The target was a winged helix-turn-helix transcriptional regulator from Streptomyces: MGTLGGVTTAENDPRAPFEQLADDLREQIRSGDIAPGQKLPSVRELTERLGFASATVQKALRVLRGEGWIFTTGRGSFAHDPESPYGGSAPPVTAEQFAELKDQLTALTERVRSLEQRLPEHSGT

The starting binder was a nanobody, numbered here sequentially along its chain: QVQLQESGGGLVQAGGSLRLSCAASGSNLSRSAMGWYRQAPGKQREFVAISLIRSTNYAGSVKGRFTISRDNAKNTVYLQMNSLEPEDTAVYYCNVQKSLGQYWGQGTQVTVSA

Predicted starting complex, target first:
């Protein structure tokens, strides 16, 4: 079978699904429908929304990452401008990433404060 | 803002056919994924079919019976449902994925009697 990506049949091309998904996401980034720095849906969201198996979604994202169309952090996958001066390395923080980091830092700070309030500080009155 | 209107639901006997339509307004959707989900009573919403830019995907339970198609000039996606079975009974929701967000219709009831 010499089938390449970009063509879908319902039942006969198990290698095509990850290429189909990758092709679709790449085109969305190329066209600007997904702007550079914009967060992509998670593996779970893509699986649920598009009906692909989790392994298929992971393979598609791996292909896109190797091509430089996305970059992945502990917070998810983000669209990348292939002409970025940073190349395929970790790209600069986007405004959305910065806002999300601020939110998580706030939440973590609140958890640390809550844990510190549970520590014994009383030493005699 | 994208608005979605489903139509074509109803009551049909097992083995019958229905065609669902979902018209979208408020944006050009030629490059957006459009699809269908369903929710039976007491169950979680489940994927049925999606039309991507160059391809389609179907849930295994509907392959060969349901066909998704789209008319980009009308901003409309269709679901042709053939050989309907009682387990296909559900509210069917149209879904559009635009700018990584999702838009949902209000749903249309499909009831398949034995």
């Amino acid at each position: 079978m010499g089938t390449l990506g970009g063509v879908t049949t319902a039942e006969n091309d198990p290698r095509a699904p990850f290429e189909q998904l990758a092709d679709d996401l790449r085109e969305q980034i190329r066209s600007g429908d997904i702007a550079p720095g914009q967060k992509l849906p998670s593996v779970r969201e893509l699986t649920e929304r598009l009906g692909f198996a989790s392994a298929t979604v992971q393979k598609a994202l791996r292909v896109l990452r190797g091509e430089g169309w996305i970059f992945t952090t502990g917070r998810g996958s983000f669209a990348h401008d292939p002409e970025s001066p940073y190349g395929g390395s970790a790209p600069p923080v986007t405004a959305e990433q910065f806002a999300e980091l601020k939110d998580q830092l706030t939440a973590l700070t609140e958890r640390v404060r809550s844990l510190e309030q549970r520590l014994p500080e009383h030493s005699g009155t | 803002q994208v608005q979605l209107q489903e139509s074509g639901g109803g009551l049909v006997q097992a083995g019958g056919s229905l065609r669902l339509s979902c018209a979208a307004s408020g944006s050009n959707l030629s490059r957006s994924a459009m699809g269908w989900y369903r929710q039976a009573p007491g169950k979680q919403r489940e994927f049925v079919a999606i039309s991507l830019i160059r391809s389609t995907n179907y849930a295994g339970s509907v392959k060969g019976r349901f066909t998704i198609s789209r008319d980009n000039a009308k901003n409309t996606v269709y679901l042709q449902m053939n050989s309907l079975e009682p387990e296909d009974t559900a509210v069917y929701y149209c879904n559009v994925q635009k700018s990584l967000g999702q838009y949902w219709g209000q749903g249309t009831q499909v009831t398949v009697s034995a």

The site combined a largely acidic helix on the target (Q20, D24, E27, S31), the loop after it (D33, I34, Q38, P41) and the stretch from R49 to F52. The nanobody's CDR1 and CDR2 faced the helix, CDR3 lay against the loop and target R49, and framework residues helped cover target R49 to G51. All structures and binding effects described here were computational estimates, and only experiments could confirm them.

Round 1 made L52→I and I53→A in the binder's CDR2. L52 had packed against target D24 and F52, while I53 lay against D24 and E27 and hydrogen-bonded to D24 through its backbone. Predicted binding was greatly reduced, and no reliable pose emerged. Reshaping one hydrophobic side chain while shortening its neighbor may have spoiled the fit to the helix.

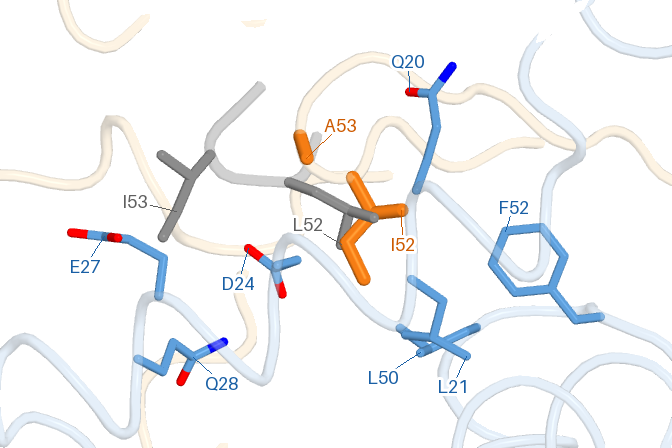
L52→I and I53→A near target D24, E27 and F52, with old side chains in gray, new ones in orange and target residues in blue. These views use one predicted model apiece and draw its polar contacts as dashes; the description keeps to bonds found in a majority of the models.

Round 2, again from the starting design, combined L52→G with N57→Q. Besides removing the leucine side chain, this lengthened an asparagine that hydrogen-bonded to the backbone of target L50 and G51 and touched F52. The variant ranked far lower and could not be placed with confidence. Lost packing or a mispositioned amide could have been responsible.

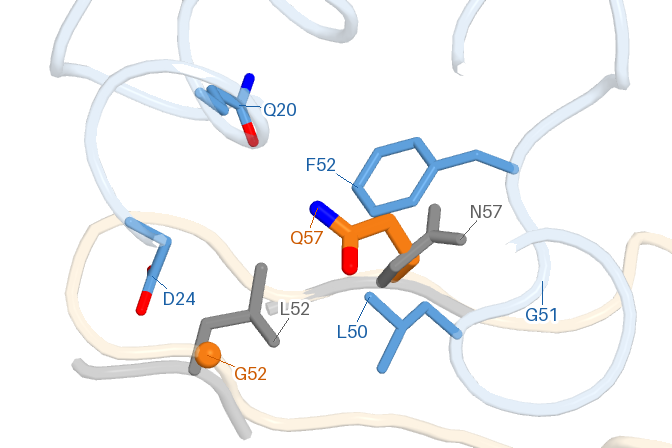
L52→G and N57→Q laid onto the earlier design's pose, near target D24, L50, G51 and F52.

Round 3 tried S55→A and T56→I in CDR2, where S55 rested on target Q20 and T56 only grazed it. The pair was predicted to stabilize the complex and became the running best. A55 kept the Q20 contact and gained a backbone hydrogen bond to target D24, while I56 reached target A10. The added nonpolar contact may have outweighed the loss of binder R54's salt bridge to target E27.

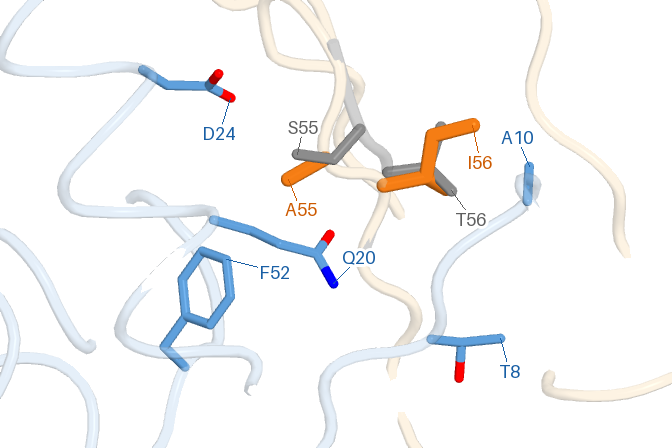
S55→A and T56→I near target A10, Q20 and D24.

Round 4 revisited those positions with A55→S and I56→V, changing the residues against target Q20, D24 and A10. Predicted binding fell sharply. S55 still touched Q20 and hydrogen-bonded to D24, and V56 still met A10, so the contacts did not explain the drop.

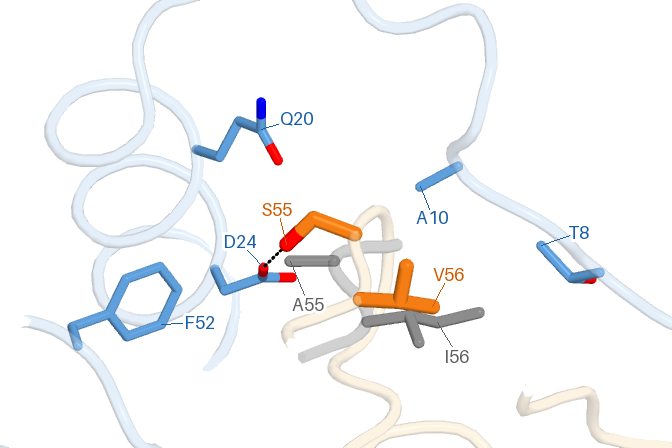
A55→S and I56→V near target A10, Q20 and D24.

In round 5, R54→H accompanied A55→Y. Binder R54 had a backbone hydrogen bond to target D24 but sat near the like-charged target R15, and A55 lay against Q20. The design ranked far below the running best, with no dependable pose. A tyrosine may have been too large for the space the alanine occupied.

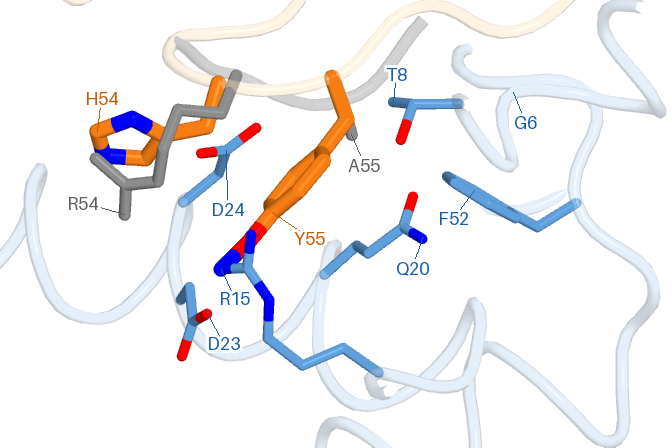
R54→H and A55→Y near target R15, Q20 and D24.

Round 6 moved to CDR3 with S99→G and Q102→K. S99 had hydrogen-bonded to target D33 and Q38, and Q102 had packed on target R49. These mutations were predicted to destabilize the complex severely. The pose shifted, G99 lost the hydrogen bonds, and K102 placed a positive charge beside R49. A looser loop and charge repulsion were both plausible causes.

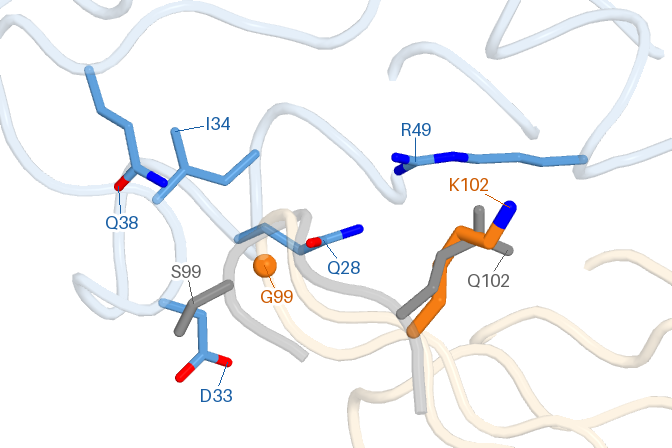
S99→G and Q102→K near target D33, Q38 and R49.

Round 7 paired N57→R with Q97→H. Both original amides hydrogen-bonded to the target's backbone, N57 at L50 and G51, and Q97 at R49. The variant ranked much lower, and its placement was uncertain. Backbone partners demand precise reach, which the replacements probably lacked.

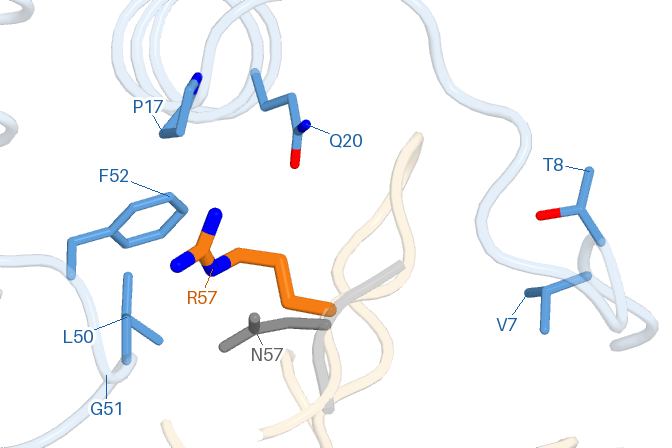
N57→R near target L50, G51 and F52.

Round 8 introduced R31→N in CDR1 and S99→T in CDR3. R31 had packed on target S31 and D33, while S99 bonded to D33 and Q38. A large reduction in predicted binding followed. Both new residues hydrogen-bonded to D33, but the pose moved and binder L100 lost target I34 and Q38. Those polar contacts apparently did not make up for the lost packing.

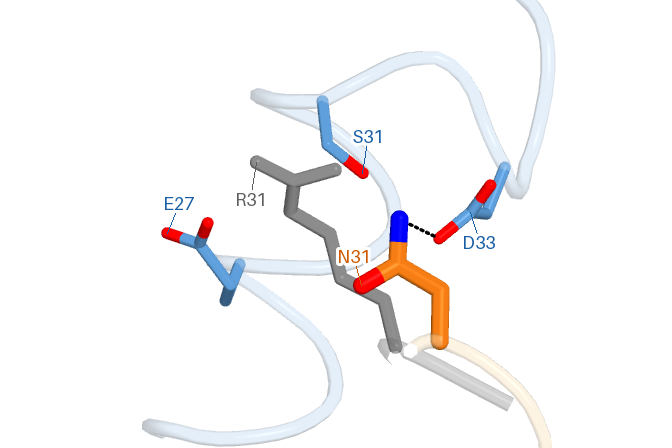
R31→N near target E27, S31 and D33.

Round 9 made R31→F and R54→H, replacing the arginines beside target S31 and D33 and near target R15. Predicted binding was improved, and this became the running best. F31 packed on S31 and D33, and its backbone hydrogen-bonded to target Q28. H54 added a hydrogen bond to target D24 and removed the like-charge pairing with R15, while binder K98 gained a salt bridge to target D33. Neither mutation could take sole credit, but the tolerance of H54 suggested that tyrosine had been the problem in round 5.

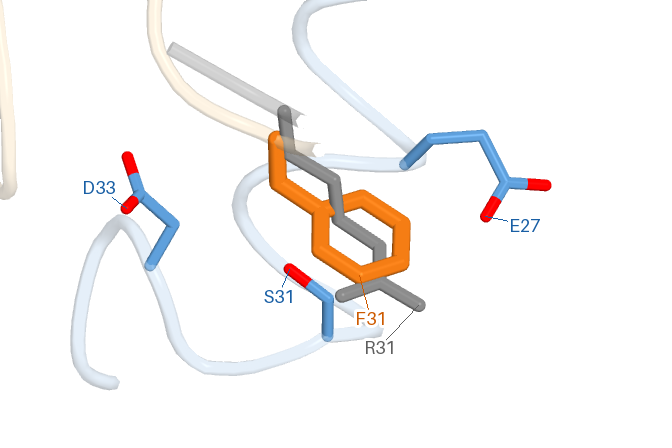
R31→F near target E27, S31 and D33.

Round 10 tested F31→W with L100→V. F31 lay on target S31 and D33, and L100 packed against target I34, Q38 and P41. The pair ranked far lower and gave no trustworthy pose. The larger ring may have fitted poorly, or the shorter valine may have fallen short of its hydrophobic partners.

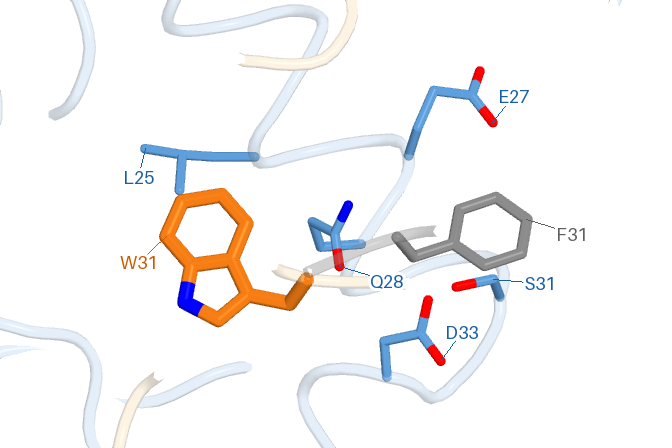
F31→W near target Q28, S31 and D33.

Round 11 changed only I53→S, at the binder residue covering target D24 and E27. This was predicted to destabilize the complex greatly. S53 scarcely reached D24, and binder F31 lost its contacts too. Even against acidic residues, a hydrophobic side chain seemed valuable, probably because it covered their nonpolar stems and helped seat CDR1.

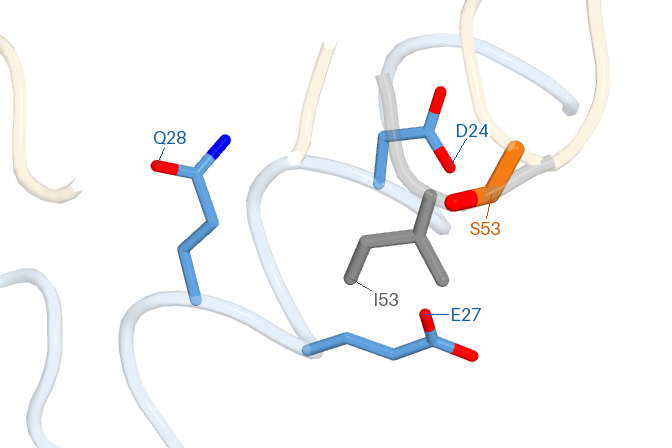
I53→S near target D24, E27 and Q28.

Round 12 combined F31→R, at the contact with target S31 and D33, and N57→R, at the hydrogen bonds to target L50 and G51. Predicted binding was much reduced, without a credible pose. Since R31 had been compatible with earlier complexes, suspicion fell mainly on R57, as in round 7.

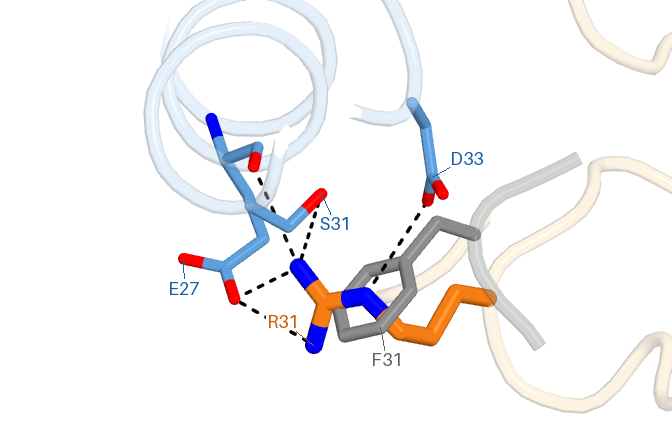
F31→R near target E27, S31 and D33.

Round 13 paired the same F31→R with A55→S, at the alanine against target Q20 and D24. The variant ranked lower. R31 formed a salt bridge with target D33 and S55 made several hydrogen bonds, but binder I53 no longer packed on target D24 and E27. The new polar contacts may have been worth less than that packing.

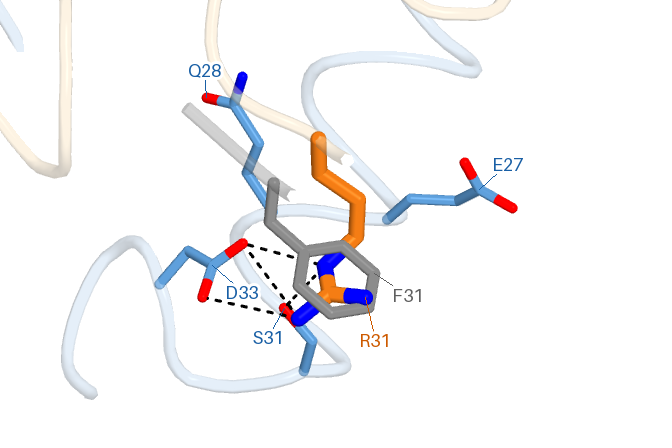
F31→R near target E27, Q28, S31 and D33.

In round 14, F31→R came with L100→I, altering the contacts with target S31 and D33 and with I34, Q38 and P41. Predicted binding dropped steeply. R31 again paired with target D33, but binder K98 lost its own salt bridge there, and I100 kept only P41 of its three packing partners. Branching closer to the backbone probably cost the side chain its reach.

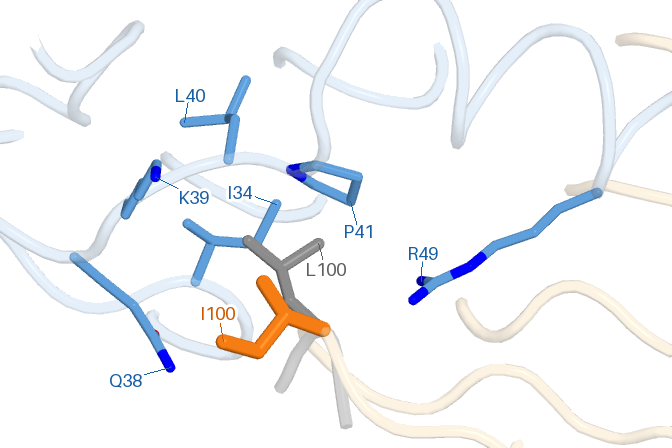
L100→I near target I34, Q38 and P41.

Round 15 tried S32→K and L100→V. Binder S32 had only brushed target Q28 and D33, whereas L100 filled the patch around I34, Q38 and P41. The design ranked far below the running best. K32 gained a salt bridge to D33, but V100 made no lasting contact and binder F31 came away from the target. Once more, a new charge pair seemed a poor exchange for packing.

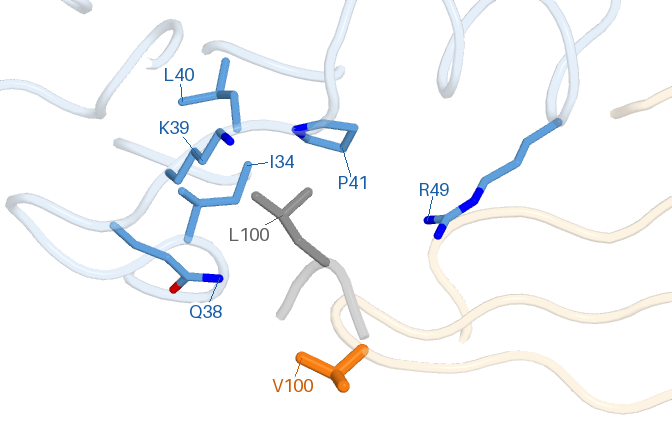
L100→V near target I34, Q38 and P41.

Round 16 made I53→Y and K98→Q, changing the residue on target D24 and E27 and the lysine paired with target D33. Predicted binding was greatly reduced, and no pose could be trusted. The tyrosine may have crowded the helix, and glutamine could not supply a salt bridge.

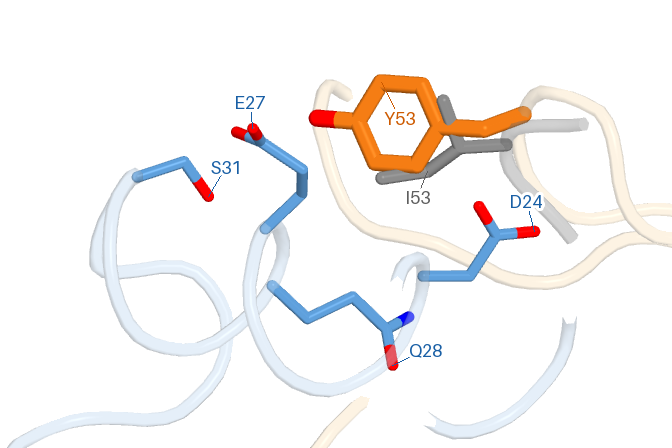
I53→Y laid onto the earlier design's pose, near target D24, E27 and Q28.

Round 17 made A33→F alone, at a CDR1 alanine that hardly reached target Q28. The mutation was predicted to stabilize the complex and was kept. F33 packed against target D24, L25, Q28 and L50, and binder L52 gained contacts with target L21 and F52. The ring likely filled an underused, partly hydrophobic space between the helix and L50.

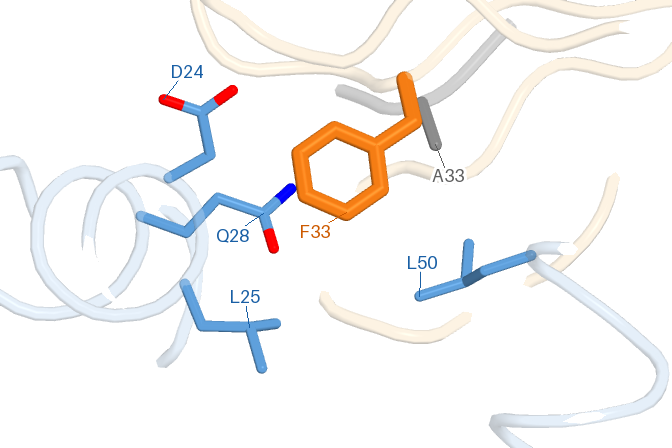
A33→F near target D24, L25, Q28 and L50.

The best design overall carried R31→F, A33→F, R54→H, S55→A and T56→I, and it ranked far higher than the start, with a confidently predicted interface: QVQLQESGGGLVQAGGSLRLSCAASGSNLSFSFMGWYRQAPGKQREFVAISLIHAINYAGSVKGRFTISRDNAKNTVYLQMNSLEPEDTAVYYCNVQKSLGQYWGQGTQVTVSA

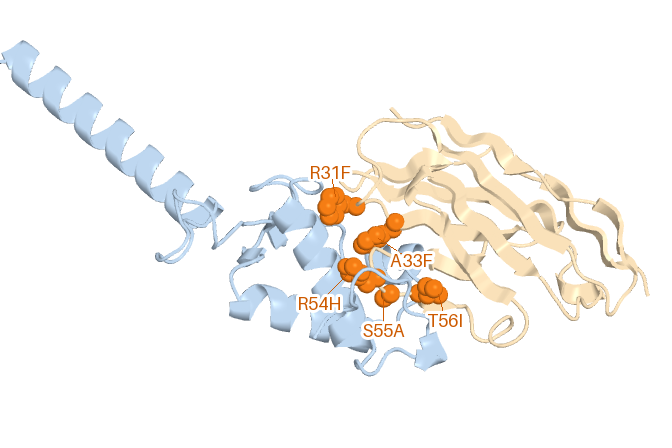
The whole final complex, with the target in pale blue, the binder in pale orange and side chains that differ from the start as orange spheres.

For this target, the predictions favored close nonpolar packing despite the charged surface. Single mutations gave the clearest evidence, supporting binder F33 against target L25 and L50 and binder I53 over target D24 and E27. Evidence from paired mutations favored phenylalanine at binder position 31, leucine at 52 and 100, a small residue at 55 and isoleucine at 56. The preferred polar residues were H54 beside target D24, N57 against the backbone of target L50 and G51, and K98 and S99 at target D33. Binder Y37, F47, I50, Q97 and Q102 completed the cover over target R49 to G51.

The predictions argued against shortening or reshaping the binder's leucines, lengthening N57, putting tyrosine at 53 or 55, and placing positive charge near target R15 or R49. Above all, they discouraged giving up existing packing for an extra hydrogen bond or salt bridge.